A binder for this site on the DUF2283 domain-containing protein from Verrucomicrobiota faced a problem of charge and burial. The surface, built mostly from strands, mixed acidic side chains with small hydrophobic patches and an occasional arginine. Covering a carboxylate strips away its water, a cost that must be repaid by a well-placed hydrogen bond or salt bridge.

Target sequence: MKKETQKLIVHSSRPPVVEFDAEAMAVYVRFRPGKVARTVECEASSMHVAIDLNGRGDVLGIEAIGMQELVIEQLLAAARVETPKIDYSRARLIATGSLIPA

Starting nanobody (VHH): QVQLQESGGGLVQPGGSLRLSCAASGFTSVIKRMGWFRQAPGKEREFVAASYRRVDITNYADSVKGRFTISTDNAKNTVYLQMNSLNSGDTAVYYCAALVNFDSNYRSPSAWDYWGQGTQVTVSS

Here is the predicted structure of the unmutated complex.
């Protein structure tokens, strides 16, 4: 019997800011601003996933490295992060580096 | 709270080599990237190199590619900068930096959350 000992929750329904570093194939989905107090690593088969938490344990954002395509629902599932209903059509996207593979 | 301590600066002849070290201490588990910047007198602080801490992905300024190598020892929370084929344009104070809050604009000094005190590298003819 497996017991879920901690549930990671986004407490904001605001559209996230998505930052993408094409040179590193890294993406960060920022749900809310704040100072990172703790980072929790998750295992994923083909990428590195980490969750940033503030001092209260609220999810600030999720980092994924090794991702060529962002599918937010898949990232949330891999990270075991729950969100309220969020309108992703209003998310801001910020990118640096080349978006064309070298 | 993250503290950074650089070492390895000094005086070197053109064509020579130096290796800089930067040890991170404190709450290092939140560090996403470590990197190096430099500032020559009268100039803005400029990006030199950065490395993701948990994956082997590195980035360099064009002016140092092929001459400088950034590397990490995660067991020691330490980043290194191997500088080869040095020339007078490399004379600067070199700063170690740590990025805790993800920022895709990592080549800008404003993206970085913690800084070391700096170490002087002087390339004299």
């Amino acid at each position: 019997m497996k017991k879920e000992t901690q549930k990671l929750i986004v407490h904001s329904s605001r559209p996230p800011v998505v930052e993408f570093d094409a040179e590193a194939m890294a993406v960060y989905v920022r749900f809310r601003p704040g100072k990172v107090a703790r980072t929790v690593e998750c295992e994923a088969s083909s990428m590195h996933v980490a969750i940033d938490l503030n001092g209260r344990g609220d999810v600030l954002g999720i980092e994924a490295i090794g991702m060529q395509e962002l599918v937010i629902e898949q990232l949330l599932a891999a990270a075991r992060v729950e969100t309220p209903k969020i309108d992703y059509s209003r998310a801001r996207l910020i990118a640096t580096g080349s978006l064309i593979p070298a | 709270q993250v503290q950074l301590q650089e070492s390895g600066g000094g005086l070197v002849q053109p064509g020579g080599s130096l290796r800089l070290s930067c040890a991170a201490s404190g709450f290092t588990s939140v560090i996403k990237r470590m990197g190096w910047f430099r500032q020559a007198p009268g100039k803005e602080r400029e990006f030199v190199a950065a490395s993701y801490r948990r994956v082997d992905i590195t980035n360099y300024a064009d002016s140092v590619k092929g001459r400088f190598t950034i590397s990490t020892d995660n067991a020691k929370n330490t980043v290194y900068l191997q500088m080869n084929s040095l020339n007078s344009g490399d004379t600067a104070v070199y700063y170690c930096a740590a990025l805790v809050n993800f920022d895709s604009n990592y080549r800008s000094p404003s993206a970085w959350d913690y800084w070391g005190q700096g170490t002087q590298v002087t390339v004299s003819s």

All structures and binding outcomes described here came from computation rather than measurement. Residues were numbered sequentially along each chain, without an antibody numbering scheme. Every edit was in the binder, and each variant was built from the current lead and compared with it.

At the start, binder K32, R33, R54 and R107 formed salt bridges with target D52, D21, E41 and E23, respectively. In CDR2, binder Y52 covered target A24, A26 and I65. In CDR3, binder F102 lay against target E19, A26, Y28 and E63, while binder S104 hydrogen-bonded to target E19 and T96.

## Variant 1: positions 29 and 30

With S29->D and V30->T in CDR1, predicted affinity was higher. Position 29 only grazed target T39 before and after, and threonine kept valine's contacts with target V36 and R38. Threonine offers a similar shape with added polarity, and aspartate might complement the nearby arginine, but no new bond explained the gain. Both edits were carried forward.

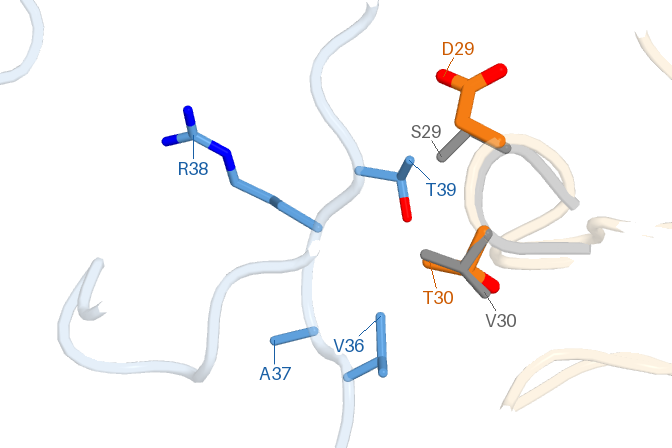
S29->D and V30->T beside target V36, A37, R38 and T39, with old side chains gray, new ones orange and target residues blue. These views use one predicted model apiece and draw its polar contacts as dashes; the text follows the consensus of the predictions, so the two can differ.

## Variant 2: position 57

The CDR2 edit I57->S gave a predicted loss. Isoleucine had rested against target A24 in a helix, and serine kept that contact while adding a hydrogen bond to the backbone of target E23. Nearby, binder V55 lost contact with target H48. In this setting, the new bond may not have repaid the loss of hydrophobic surface, and the edit was dropped.

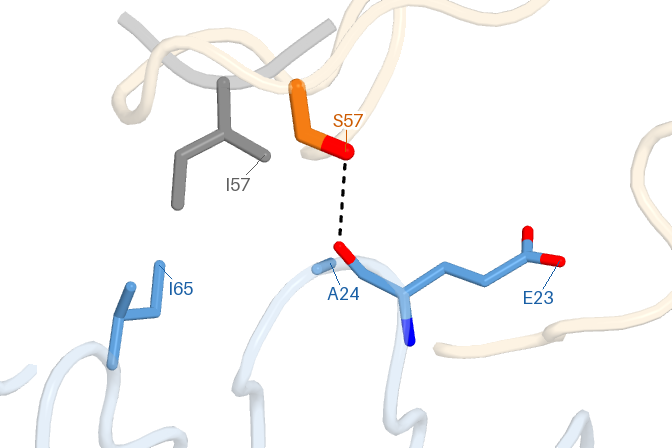
I57->S near target E23, A24 and I65.

## Variant 3: position 106

Y106->F in CDR3 left predicted affinity essentially unchanged. Tyrosine had touched target D21 and hydrogen-bonded to target E23, whereas phenylalanine, lacking the hydroxyl, only skimmed them. That bond apparently contributed little, perhaps because water could replace it. The current lead kept tyrosine.

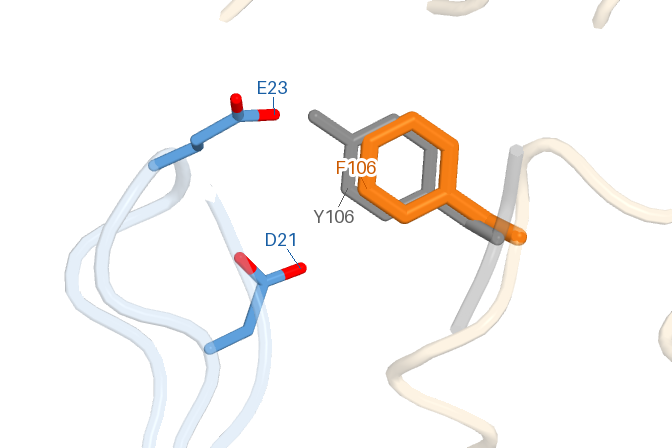
Y106->F beside target D21 and E23.

## Variant 4: position 104

S104->F in CDR3 was computed to be strongly unfavorable. Serine had bonded to target E19 through both backbone and side chain, and also to target T96. Phenylalanine touched more of the target, including F20, A26 and V27, but made none of those bonds, and binder F102 lost contact with target E19 and A26. The ring probably crowded its neighbor and covered carboxylates without satisfying them. Serine was retained.

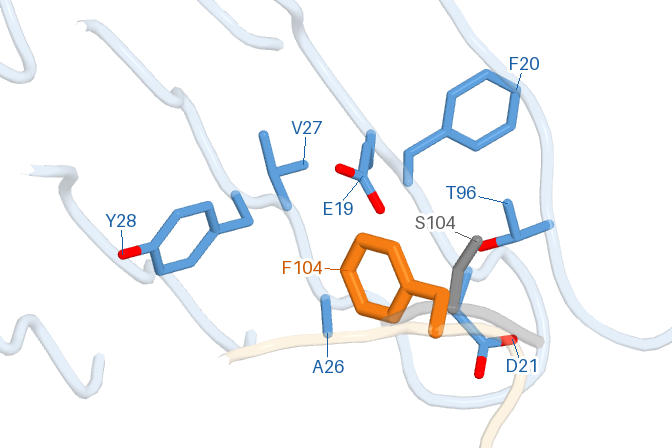
S104->F among target E19, F20, D21, A26, V27, Y28 and T96.

## Variant 5: positions 29, 59 and 107

Combining D29->G, N59->L and R107->S produced a large predicted loss. Binder D29 and N59 had only marginal contacts in the current lead, but R107 in CDR3 had a salt bridge with target E23, which serine could not reproduce. Losing it was a plausible cause, although the variant could not be placed reliably on the target and no edit was isolated. All were discarded.

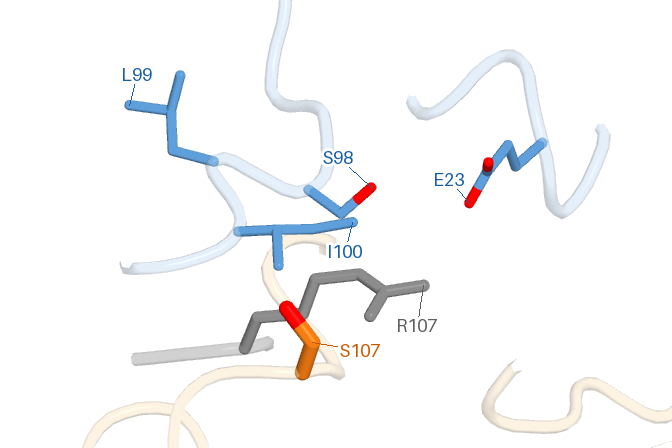
R107->S with target E23, S98, L99 and I100.

## Variant 6: positions 101 and 102

Predicted affinity was much lower with N101->E and F102->T in CDR3, and the binding arrangement became uncertain. Asparagine had merely brushed target G34 and V36, while phenylalanine had covered the strand surface around target A26 and Y28. Threonine offered far less area, and glutamate brought a negative charge toward a largely acidic site. Either could have been responsible, and neither was kept.

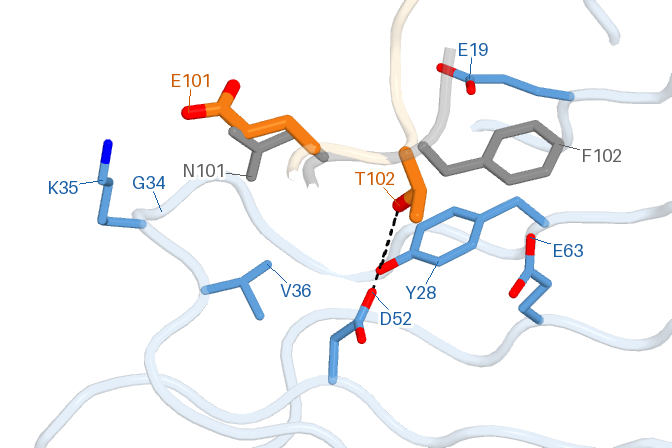
N101->E and F102->T near target E19, Y28, G34, V36 and E63.

## Variant 7: positions 103 and 106

The CDR3 pair D103->G and Y106->E was computed to be unfavorable. Glycine removed a negative charge close to target E19, but glutamate lost tyrosine's contacts with target D21 and E23, which would tend to repel it. Binder S104 also lost its hydrogen bonds to target E19, suggesting a disturbed loop. The current lead stood.

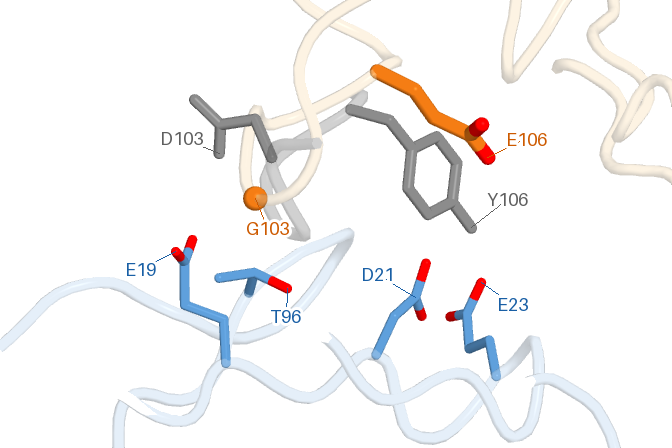
D103->G and Y106->E beside target E19, D21, E23 and T96.

## Variant 8: positions 52, 102 and 104

Y52->L, F102->P and S104->K together brought a large predicted loss, with no dependable model of the complex. Leucine could not supply tyrosine's hydrogen bond to target D21. Proline lacked both phenylalanine's broad ring and a backbone NH, putting the backbone bond to target R30 at risk. Lysine complemented target E19 in charge but was much longer than serine. These liabilities could not be separated, and the variant was set aside.

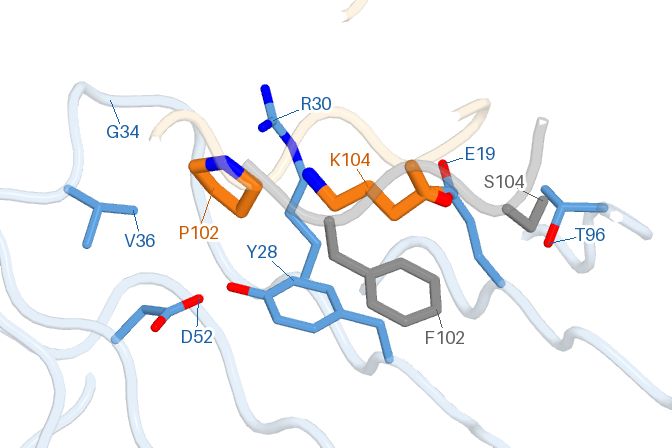
F102->P and S104->K near target E19, Y28, R30 and T96.

## Variant 9: positions 57, 101 and 112

A variant carrying I57->S, N101->Y and W112->Y had lower predicted affinity. Serine largely lost contact with target A24. Binder Y101 settled against target V36, but binder V100 lost its own contact there, while position 112 in CDR3 stayed off the target. Since I57->S alone had been unfavorable in the same lead, the result said little about the other edits. None was adopted.

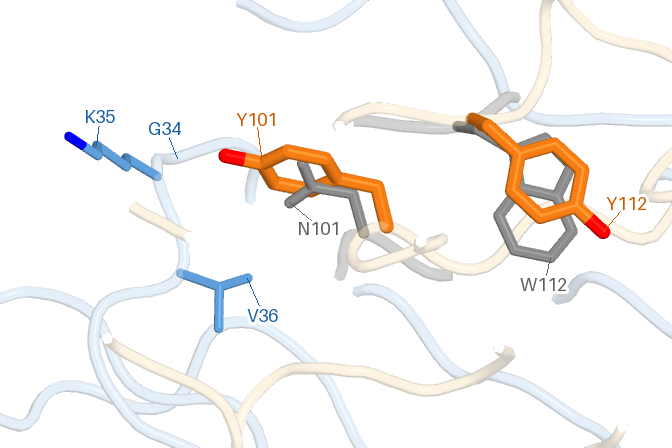
N101->Y and W112->Y, with target G34, K35 and V36.

## Variant 10: positions 32, 54 and 103

K32->Y, R54->K and D103->H were computed to be very unfavorable together, and the variant's position on the target was unresolved. Tyrosine could not replace lysine's salt bridge from CDR1 to target D52. In CDR2, lysine kept the charge facing target E41 but had less reach than arginine. Histidine removed the negative charge near target E19. Weakened ion pairing was a reasonable but untested explanation, and the edits were dropped.

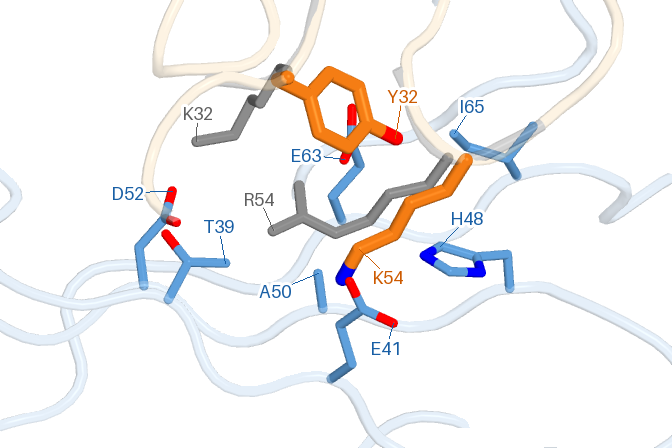
K32->Y and R54->K laid onto the earlier design's pose, near target E41, H48, D52 and E63.

## Variant 11: positions 57, 101 and 103

With I57->S, N101->Q and D103->N, predicted affinity fell sharply. Serine and glutamine bonded to the backbones of target A24 and G34, respectively, and asparagine removed the like charge beside target E19. However, binder V100 lost contact with target V36, and binder Y106 lost its bond to target E23. CDR3 may have shifted, though the contacts did not account for so large a loss. The current lead was retained.

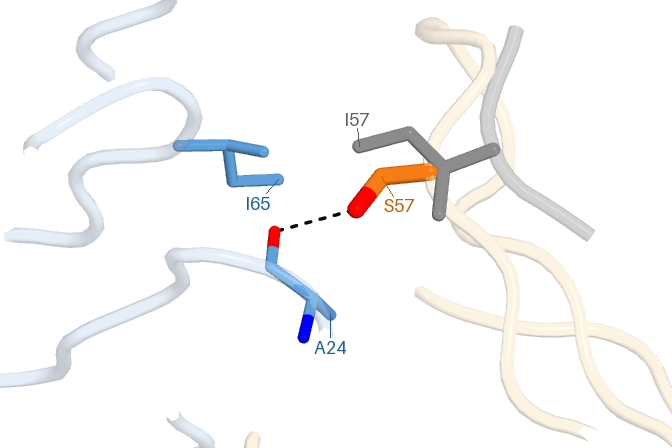
I57->S beside target A24 and I65.

## Variant 12: position 112

On its own, W112->Y gave a predicted gain. Neither ring made lasting contact with the target, so the effect was presumably indirect, perhaps through the way the base of CDR3 supported the loop. Binder Y52 gained a hydrogen bond to target E63, but that had also happened in variants 2 and 3 without a gain. The edit was carried forward.

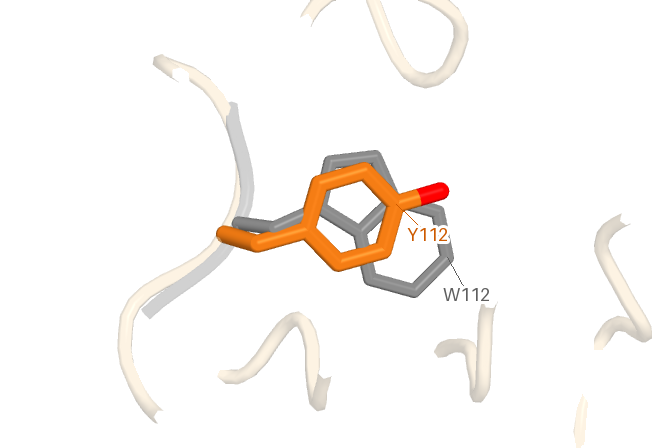
W112->Y, with no target residue close enough to be drawn.

## Variant 13: position 55

Predicted affinity was higher after V55->S in CDR2. Serine preserved valine's contact with target I65 and added a hydrogen bond to the backbone of target A24. Binder I57 also extended its contacts to target E23 and M25. A small hydroxyl side chain apparently satisfied the target backbone while letting the loop sit closely. This variant became the current lead.

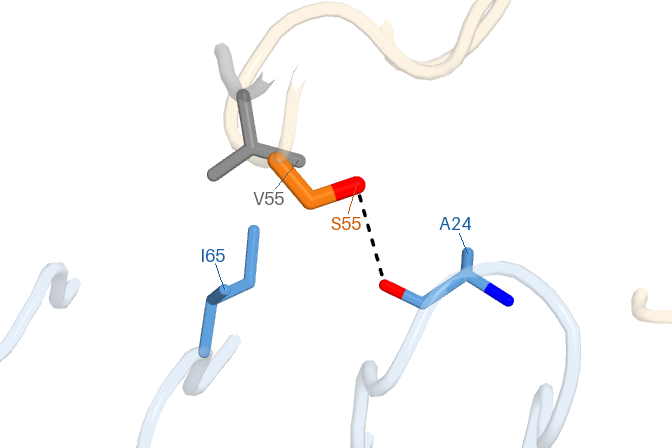
V55->S beside target A24 and I65.

## Variant 14: position 101

N101->E alone caused a large predicted loss. Where asparagine had barely reached the target, glutamate formed a salt bridge with target R30 and a hydrogen bond to the backbone of target V36. Meanwhile, binder S55 lost its hold on target A24 and I65. The new bonds may have come at the expense of the fit in CDR2, so asparagine stayed. The result also meant that variant 6 could not be blamed on F102->T alone.

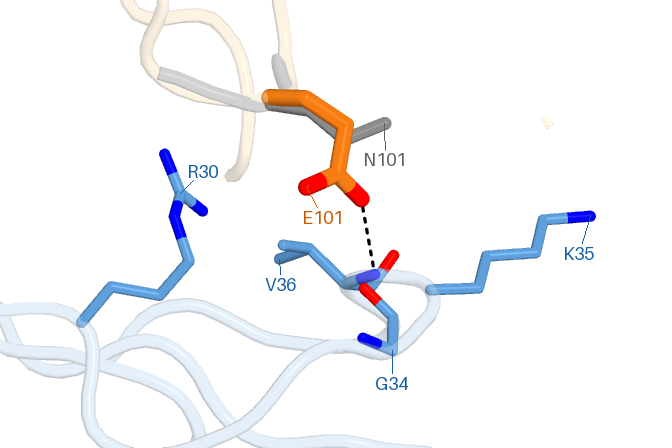
N101->E among target R30, G34, K35 and V36.

## Variant 15: positions 56, 57 and 103

D56->G, I57->S and D103->S together made no appreciable difference to predicted affinity. Position 56 in CDR2 remained off the target. Binder S57 exchanged isoleucine's packing for a bond to the backbone of target E23, and S103 removed the like charge near target E19. The effects may have been small or may have canceled, and the current lead stood.

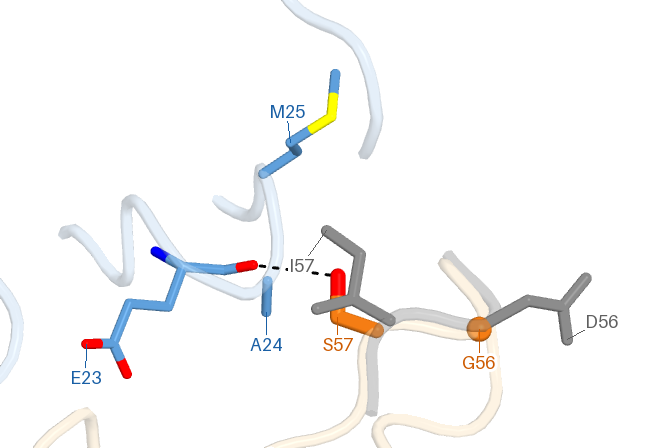
D56->G and I57->S near target E23, A24 and M25.

## Variant 16: position 57

This time, I57->S alone was computed to be roughly neutral and was not adopted. Serine gave up contact with target M25 but still touched target A24 and bonded to the backbone of target E23. Since variant 2, the current lead had acquired S55 and Y112. The bond made by binder S55 may have steadied CDR2 enough to make isoleucine's bulk dispensable.

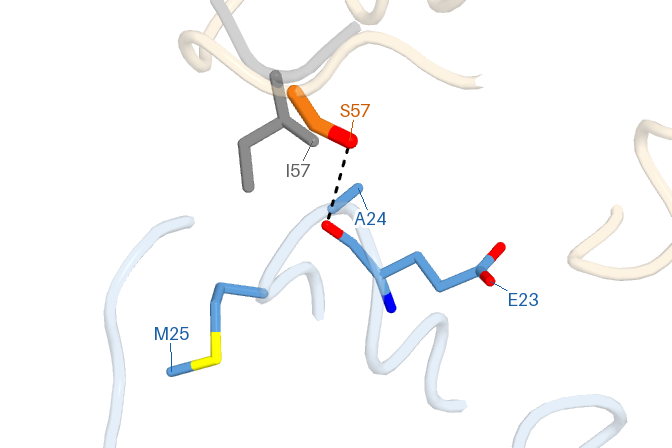
I57->S beside target E23, A24 and M25.

## Variant 17: positions 57, 99 and 103

The combination of I57->S, L99->Q and D103->S was computed to be favorable, and all three edits were carried forward. Binder S57 again bonded to the backbone of target E23, S103 removed the like charge near target E19, and position 99 in CDR3 stayed clear of the target. Charge relief or an indirect effect of glutamine could have helped. Variant 15 had contained both serines without a gain, but it also carried D56->G, so no single edit could be credited.

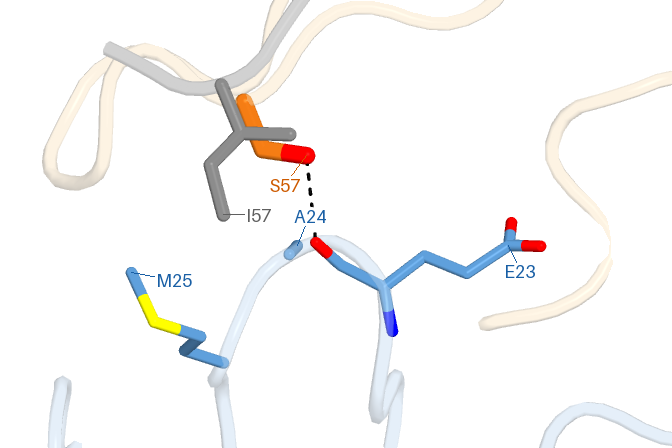
I57->S with target E23, A24 and M25.

## Variant 18: position 33

After R33->Y in CDR1, predicted affinity was about the same. Tyrosine replaced arginine's salt bridge to target D21 with a hydrogen bond, suggesting that a neutral donor could serve this carboxylate about as well as a cation. Arginine remained in the current lead.

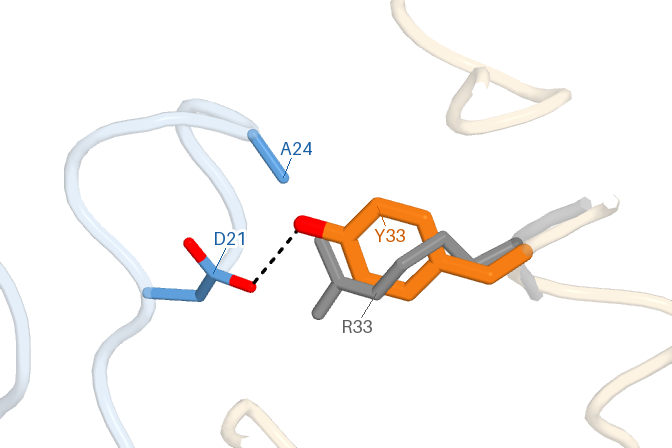
R33->Y near target D21 and A24.

## Variant 19: positions 27, 52 and 103

F27->L, Y52->R and S103->A resulted in a predicted loss. Leucine in CDR1 made closer contact with target A37, and alanine, like serine, only grazed target E19. Arginine formed salt bridges with target D21 and E63 but gave up tyrosine's contacts with target A24 and I65, while binder S55 and S57 lost their bonds to the target backbone. The ring may have helped seat CDR2, although its replacement was not tested alone. The edits were discarded.

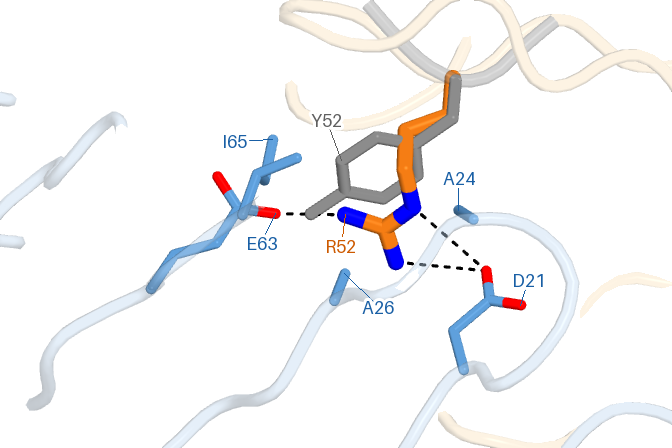
Y52->R among target D21, A24, A26, E63 and I65.

## What the predictions favored

The best design was variant 17, which carried S29->D, V30->T, V55->S, I57->S, L99->Q, D103->S and W112->Y. Its interface was modelled with confidence, and its predicted affinity was much higher than that of the starting nanobody.

Final sequence: QVQLQESGGGLVQPGGSLRLSCAASGFTDTIKRMGWFRQAPGKEREFVAASYRRSDSTNYADSVKGRFTISTDNAKNTVYLQMNSLNSGDTAVYYCAAQVNFSSNYRSPSAYDYWGQGTQVTVSS

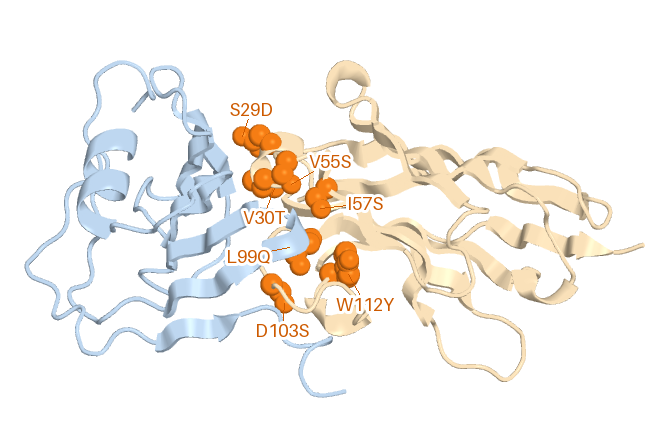
The whole final complex, with the target pale blue, the binder pale orange and side chains that differ from the start shown as orange spheres.

The predictions favored a binder that met the target's acids with well-placed cations and hydrogen-bond donors. Binder K32 paired with target D52, and R54 with target E41 and E63, while either arginine or tyrosine at position 33 served target D21. The rings of binder Y52 and F102 covered the surface around target A26, and T30 and V100 rested on target V36. Support for K32, Y52, R54 and F102 came from their contacts and from combined edits only.

Small hydroxyl side chains were favored at binder position 104, facing target E19, and position 55, facing the backbone of target A24. Serine at 57 was tolerated in the later leads, either tyrosine or phenylalanine suited 106, and tyrosine was preferred to tryptophan at 112, away from the interface. A neutral residue at 103 made chemical sense but was never shown to help alone.

The clearest things to avoid were a bulky ring at binder position 104 and glutamate at 101, where every replacement of asparagine came with a predicted loss. More generally, the predictions did not favor new salt bridges or broader contacts when these displaced the existing fit of CDR2 or CDR3.